# Tuning a minibinder against an ester cyclase

The target is an ester cyclase from Dehalococcoidia, or possibly one domain of it.

Target sequence: MSLEENKKLVADFFNAMKVADLETLDKITTDDFAFKPMIGEGGLKKEAFMKMIGGVLGAFSDHTNRIDDIVAEGDKVSVRMTVTGVHTGQWGKFAPTGKSFKIAECFFLRIENGRIAEYMGIKDALGQYQQLGILPPNDEIG

Starting minibinder, 92 residues: MAVIDDVDSPFFKKIYPLAQKIIKDPKSKEAEKAAKEIRKLAKEYAKEEKGTNKALLENALSQDDDYQSAELLLVVLFGNDLFVNAFTFFAQ

Here is the predicted structure of the unmutated complex.
């Protein structure tokens, strides 16, 4: 597939996640799809990943994903993204705070036979939890 | 930062399998024991930390609930890894 087709596939992937379009997510991911940590072994297979996405959208309303940069080379696509949401549902052990967040995320994805095979990335999770009031802000720490 | 940057460190080798036990079966006695052990290990690790990292670890350790504490500890320790969402979601 062309590099432009790979970029479009990845844009479709994030658009499907934004609205929990699980049918599209299933179609555009490989049977052995893995959501992987950046460091270490393991990961989530497709079913567990899709359950997690449902949980994310259950926890956060007004969720937005803005692709700020997208590049492709070989079978890899990298994305820089700005993500927002409002904490209106249960997330982990934490009841909704009603607060909003705005953070940066960056991703690496591997494409295989026109479908997403691997998904991993980084996010500003400390900033997110601080903006939600679950962890203290840096100026209250020191 | 309290981000794990060496998969061969003694601390990573102890913490990572415990986090995996929570994901595998979060309602099990094994997951509950794993959450308690994460808190114990993080408490020892925090003694050697300084500044913002130490304060964040101590804040996470101050939670009464073992799972809340363990979840916050994993956010502090793995906070730059998007995979932290898996630890959070499955810990509930």
């Amino acid at each position: 597939m062309s590099l432009e087709e790979n970029k479009k596939l990845v844009a479709d992937f994030f658009n499907a996640m934004k609205v929990a379009d699980l049918e599209t997510l299933d179609k555009i991911t490989t049977d052995d799809f893995a959501f992987k940590p950046m460091i270490g072994e393991g990961g989530l297979k497709k079913e567990a990943f899709m359950k997690m996405i449902g949980g994310v959208l259950g926890a956060f309303s007004d969720h937005t994903n803005r692709i700020d940069d997208i590049v492709a080379e070989g079978d890899k696509v990298s994305v820089r993204m700005t993500v927002t949401g409002v904490h209106t549902g249960q997330w982990g052990k934490f009841a909704p705070t009603g607060k909003s967040f705005k953070i940066a995320e960056c991703f690496f994805l591997r494409i295989e036979n026109g479908r997403i095979a691997e998904y991993m990335g980084i996010k500003d999770a400390l900033g997110q939890y601080q903006q939600l009031g679950i962890l203290p802000p840096n100026d209250e720490i020191g | 930062m309290a981000v794990i940057d060496d998969v061969d460190s003694p601390f990573f080798k102890k913490i990572y399998p415990l986090a995996q036990k929570i994901i595998k079966d979060p309602k099990s006695k094994e997951a509950e024991k794993a959450a308690k052990e994460i808190r114990k290990l993080a408490k020892e690790y925090a003694k050697e930390e300084k500044g913002t990292n130490k304060a964040l670890l101590e804040n996470a350790l101050s939670q009464d609930d073992d799972y809340q504490s363990a979840e916050l500890l994993l956010v502090v320790l793995f906070g730059n890894d998007l995979f932290v969402n898996a630890f959070t979601f499955f810990a509930q």

The site on the target spans strand residues such as F35 and F107, helix residues such as L126 and Y129, and loops carrying P37, K93 and L135. All structures and outcomes here are computed, not measured.

Each variant is built on and compared with the reference, the best design so far, which changes only where stated. Mutated positions are always the binder's.

## 1. What follows from L to V at position 72 and D to G at position 81?

L72, in helix 4, packs against target F94, Y129 and L135. Loop residue D81 touches target P37 and M38, hydrogen-bonding to the M38 backbone. Computed binding drops sharply, and no reliable complex emerges. Valine may underfill the hydrophobic patch, or glycine may loosen the loop.

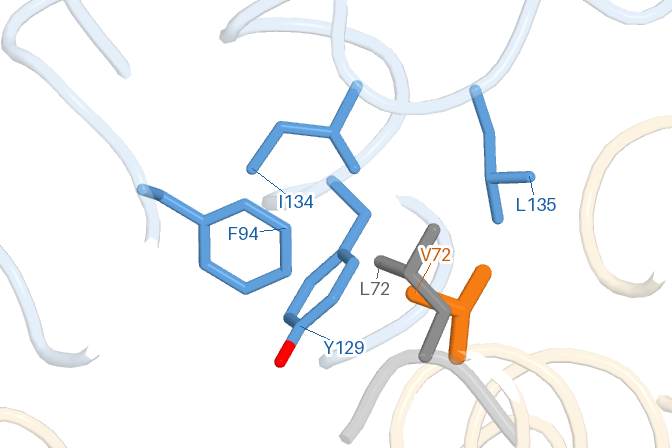
L to V at position 72 near target F94, Y129 and L135, with the old side chain gray, the new one orange and target residues blue. Only one of the repeated predictions is pictured each time, with dashes for its possible hydrogen bonds; the text counts only contacts that most of the models share.

## 2. What about Q to G at position 68 and D to N at position 81?

Q68, in helix 4, lies against target K93 and F94 and hydrogen-bonds to the K93 backbone, while D81 holds target M38. The pair is predicted to weaken binding. The binder shifts, G68 only grazes its old partners, and N81 just reaches target I122. Backbone bonds to target K123 and A125 vanish, suggesting that the lost side-chain bonds help position the binder.

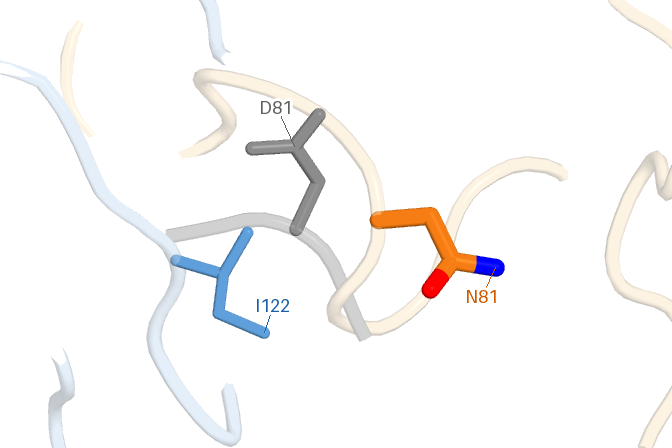
D to N at position 81 near target I122, with the old binder laid onto the new pose.

## 3. How do G to P at position 79 and N to H at position 80 fare?

These loop residues make backbone hydrogen bonds, G79 with target A125 and N80 with target K123. Predicted affinity increases greatly, and this variant becomes the reference. Both bonds survive, P79 adds packing and a backbone bond with target L126, and H80 rests on target D124. Proline may stiffen the loop in a suitable shape, though the two mutations share the credit.

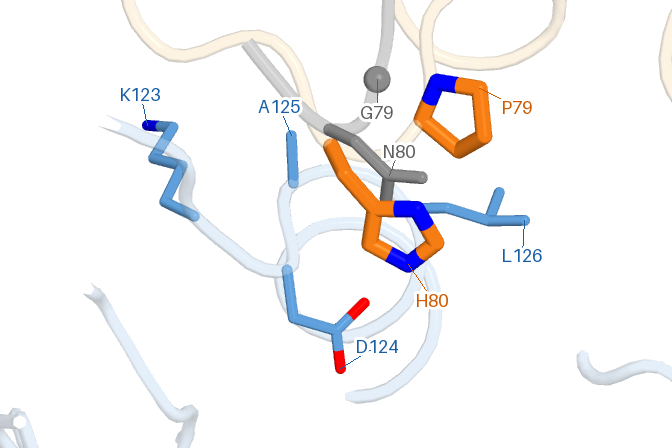
G to P at position 79 and N to H at position 80 beside target K123, D124, A125 and L126.

## 4. What comes of I to Y at position 23 and F to Y at position 83?

I23, in helix 1, touches target L44. F83, in helix 5, sits among target F35, K36, P37, G43 and L44. Computed binding goes down. Y23 reaches target L44 and M52, while Y83 loses L44, so the larger residue at 23 may be crowding its neighbor.

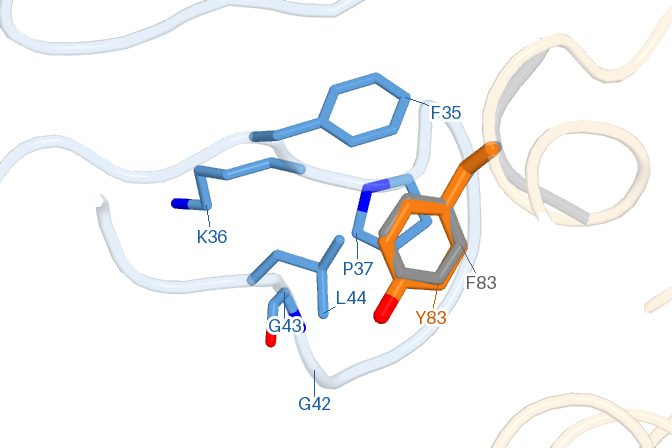
F to Y at position 83 among target F35, P37, G43 and L44.

## 5. And F to M at position 83 with F to E at position 90?

Both phenylalanines touch target L44 from helix 5, and F83 also covers target F35 to P37 and G43. Predicted binding is about unchanged. M83 keeps every partner but L44, and E90 moves to target M52. Flexible, hydrophobic methionine seems a workable substitute, and the ring at 90 may be dispensable.

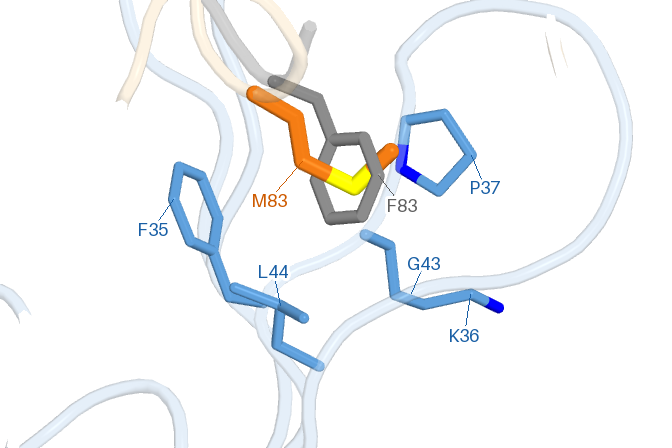
F to M at position 83 near target F35, P37 and L44.

## 6. What is the effect of N to D at position 59 and P to M at position 79?

N59, in helix 3, touches target P136, and P79 holds target A125 and L126. The variant is much less likely to bind, by the model. D59 keeps its contact, but M79 trades its partners for target I122 and K123. The loop appears to slip without proline, though the new charge may also cost something.

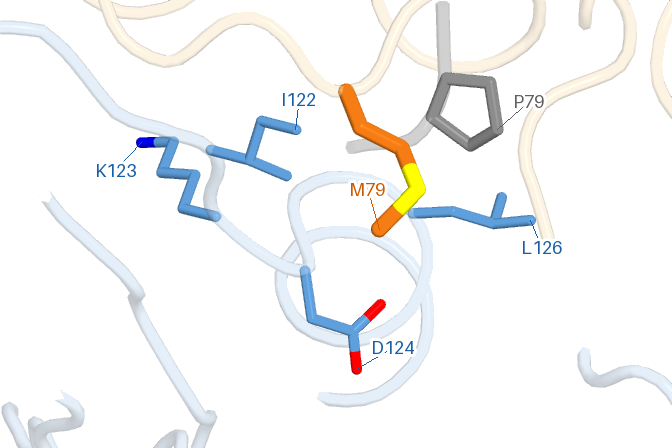
P to M at position 79 near target I122, K123 and L126.

## 7. Where do L to F at position 72 and D to W at position 81 lead?

L72 fills the patch of target F94, Y129 and L135, while D81 now only brushes target K123. The mutations are expected to hurt badly, and the model finds no convincing arrangement. Either bulky ring could be too large for its space.

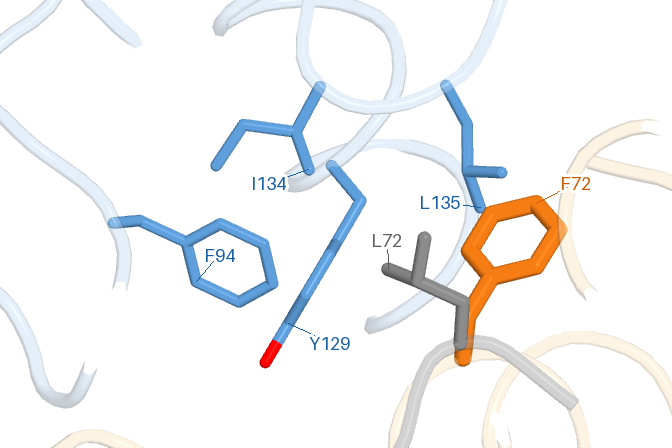
L to F at position 72, laid onto the earlier pose near target F94, Y129 and L135.

## 8. How about E to F at position 71 and L to W at position 82?

E71, in helix 4, packs on target F94 and Y129 and hydrogen-bonds to the latter. L82, in helix 5, nestles among target F35, F107, Y119 and G121 to K123. Predicted affinity decreases. F71 retains the packing but cannot make that bond, and W82 exchanges target Y119 for M52. The missing bond or an overfilled pocket could be responsible.

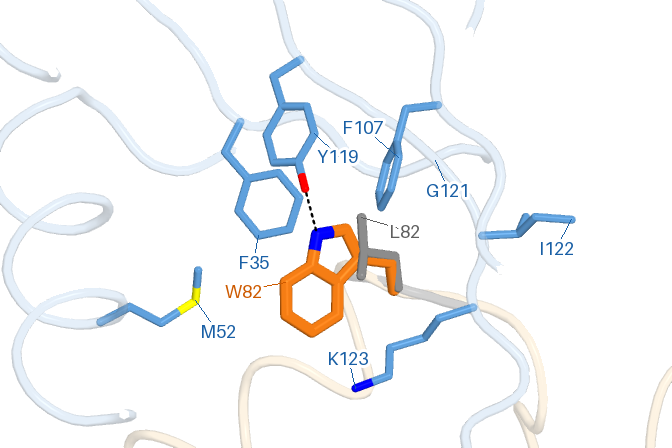
L to W at position 82 among target F35, M52, F107 and Y119.

## 9. What happens with L to K at position 56 and F to L at position 83?

L56, in helix 3, contacts target L126, P136 and I141, and F83 covers the area around target P37. Computed binding falls steeply, leaving no trustworthy pose. Lysine probably suits its nonpolar surroundings poorly, and leucine may cover less than the ring does.

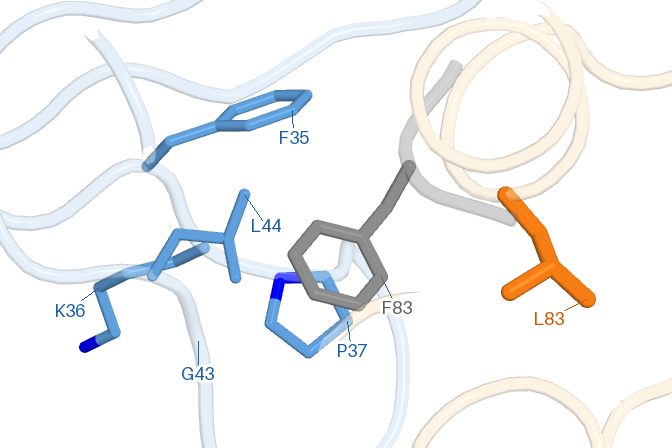
F to L at position 83, laid onto the earlier pose near target F35, P37 and L44.

## 10. What do L to A at position 72 and N to Q at position 85 do?

L72 meets target F94, Y129 and L135, and N85, in helix 5, touches target A125. The pair is predicted to weaken binding severely, with no dependable complex. Alanine likely leaves a gap. Smaller and larger replacements at 72 have now both fared poorly, though always beside another mutation.

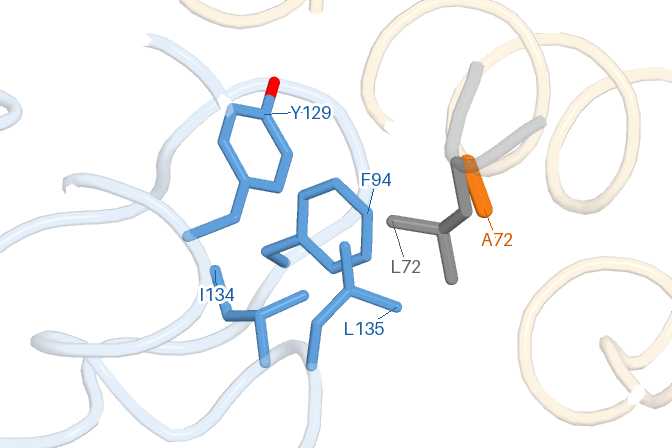
L to A at position 72, laid onto the earlier pose near target F94, Y129 and L135.

## 11. What results from L to Q at position 56 and L to A at position 82?

L56 rests on target L126, P136 and I141, and L82 occupies the pocket by target F35 and F107. Predicted affinity decreases markedly. The binder shifts, Q56 hydrogen-bonds to target P136, P137 and N138, and A82 touches only target M38. New polar bonds apparently cannot replace the lost hydrophobic packing.

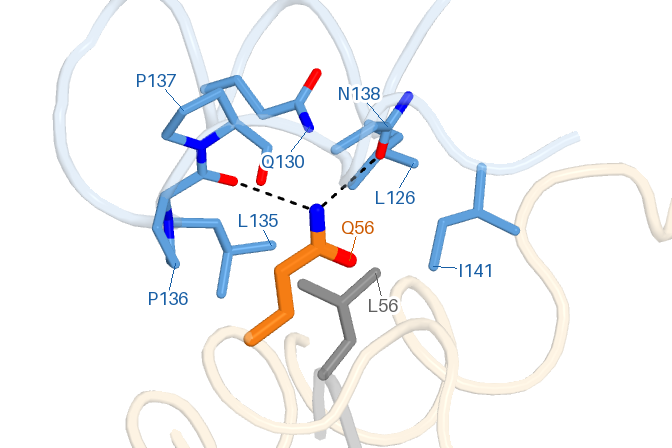
L to Q at position 56 near target L126, P136, P137 and N138.

## 12. And L to F at position 56 with E to K at position 71?

L56 packs beside target L126 and P136, while E71 hydrogen-bonds to target Y129. Binding becomes far less likely, by the model, which settles on no clear pose. Phenylalanine may be too bulky, and lysine cannot accept a hydrogen bond as glutamate does.

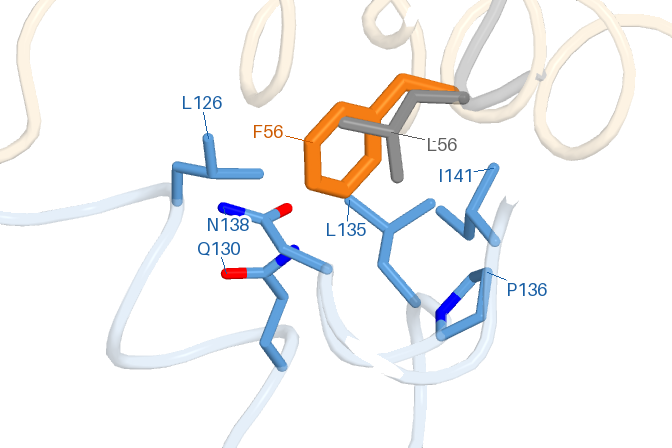
L to F at position 56, laid onto the earlier pose near target L126, P136 and I141.

## 13. How do D to N at position 65 and A to S at position 86 turn out?

Loop residue D65 forms a salt bridge with target K93. A86, in helix 5, lightly touches target F35 and M52. Computed binding plunges, and the complex is no longer placed reliably. Asparagine removes the bridge's negative charge, and serine brings a hydroxyl toward nonpolar residues, so either could matter.

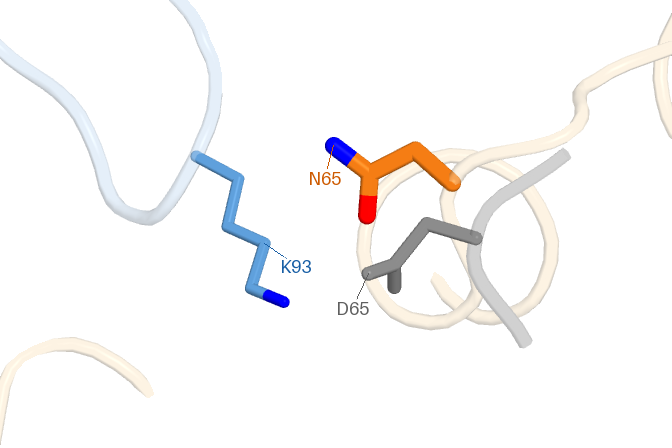
D to N at position 65, laid onto the earlier pose beside target K93.

## 14. What follows from P to G at position 79 and F to D at position 83?

P79 holds target A125 and L126, and F83 spreads from target F35 to L44. These mutations are expected to hurt greatly. G79 keeps only the A125 bond, and D83 touches only P37. A small, charged side chain probably cannot stand in for a broad hydrophobic one.

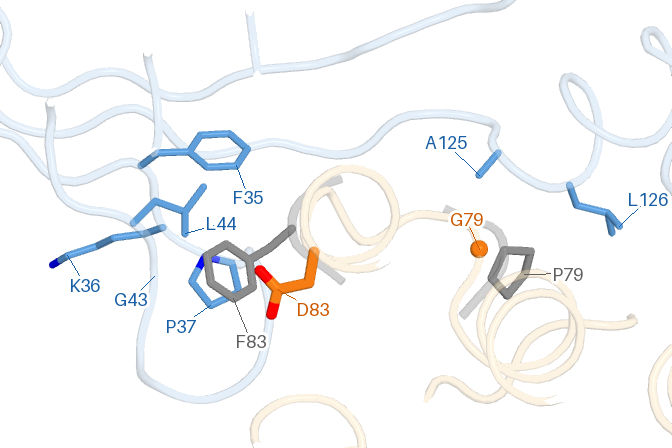
P to G at position 79 and F to D at position 83 near target F35, P37, A125 and L126.

## 15. What about Q to N at position 20 and P to G at position 79?

Q20, in helix 1, hydrogen-bonds to the backbone of target E41, while P79 bonds with target A125 and L126. Predicted affinity falls a long way. N20 makes no lasting contact, perhaps being too short, and G79 merely skims A125. Since H80 is still present, histidine alone seems insufficient to hold the loop.

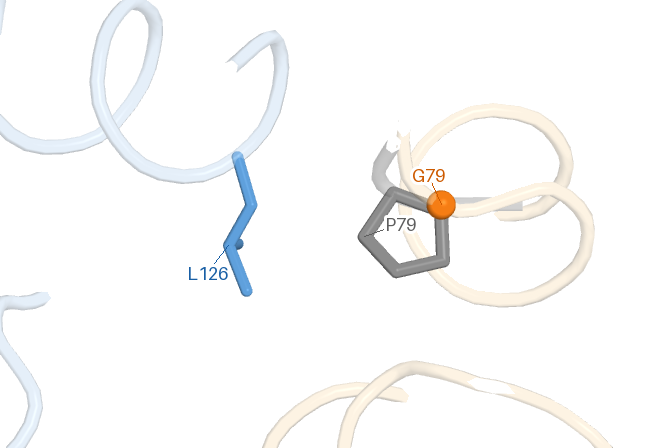
P to G at position 79 beside target L126.

## 16. What comes of D to L at position 65 and E to K at position 71?

D65 pairs with target K93, and E71 bonds to target Y129. The variant is predicted to weaken binding drastically, and no credible pose is found. Removing two negative charges and adding a positive one near K93 is a plausible cause.

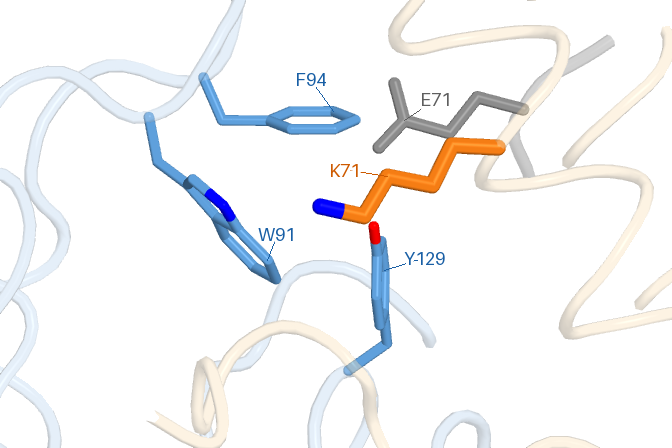
E to K at position 71, laid onto the earlier pose near target W91, F94 and Y129.

## 17. Where do Y to F at position 16 and P to E at position 79 lead?

Y16, in helix 1, packs on target P37, and P79 sits against target A125 and L126. Computed binding goes far down. F16 moves to target I39, and E79 still touches L126 but loses the backbone bond to it. These modest changes do not fully explain so large a drop.

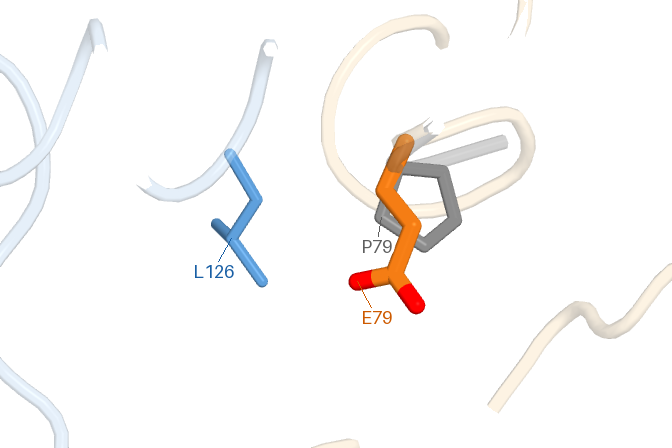
P to E at position 79 beside target L126.

## 18. How do E to D at position 71 and P to T at position 79 fare?

E71 touches target F94 and Y129, and P79 bonds with target A125 and L126. Binding is less likely, by the model. D71, probably too short, loses Y129. T79 packs on L126 without the backbone bond, which only proline has made at this position.

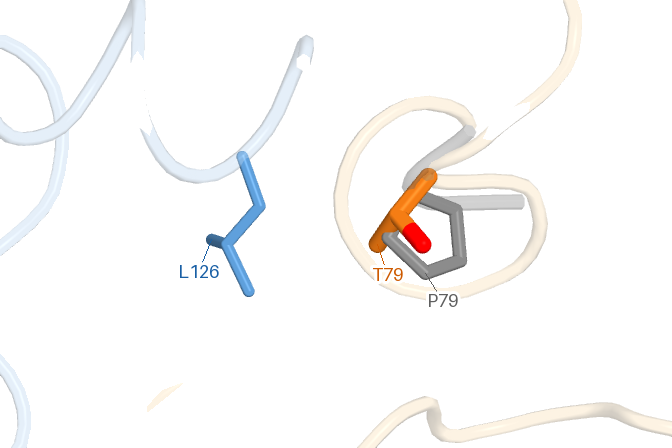
P to T at position 79 beside target L126.

## 19. What happens with T to K at position 52 and F to Y at position 83?

T52, in helix 3, touches target I141, and F83 lies among target F35, K36, P37, G43 and L44. The pair is predicted to strengthen binding, and this variant becomes the reference. K52 keeps I141, while Y83 retains all five partners and hydrogen-bonds to the G43 backbone. In variant 4, alongside Y23, tyrosine lacks both that bond and the L44 contact. Its value may therefore depend on its neighbors, and K52 may contribute too.

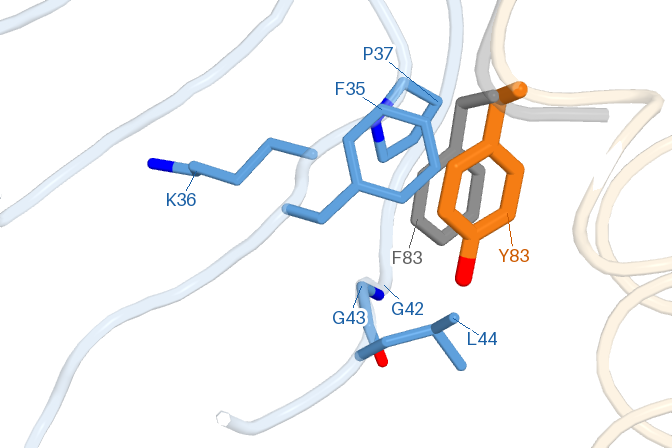
F to Y at position 83 among target F35, P37, G43 and L44.

## What does this target want from a binder?

The best design is variant 19, which carries K52, P79, H80 and Y83 and is predicted to bind far more strongly than the start.

Final sequence: MAVIDDVDSPFFKKIYPLAQKIIKDPKSKEAEKAAKEIRKLAKEYAKEEKGKNKALLENALSQDDDYQSAELLLVVLFPHDLYVNAFTFFAQ

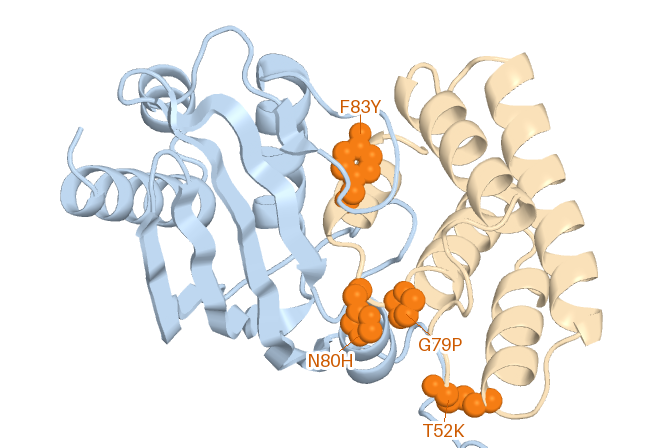
The whole final complex, with the target pale blue, the binder pale orange and side chains that differ from the start as orange spheres.

Because the mutations come in pairs, preferences at single positions are inferences. The predictions favor leucines at binder positions 56, 72 and 82, fitted against target L126 and P136, target F94, Y129 and L135, and target F35 and F107, respectively. Position 83 suits a broad, mostly hydrophobic side chain, with tyrosine able to add a bond to target G43.

They also favor binder P79 with H80, pairing backbone to backbone with target K123, A125 and L126. On the polar side, they favor keeping binder D65 and Q68 against target K93, and binder E71 reaching target Y129. Binder position 90 appears more forgiving.

The changes to avoid, by the model, are resizing the three leucines or making position 56 polar, replacing P79, putting a small charged residue at 83, and removing the acids at 65 and 71.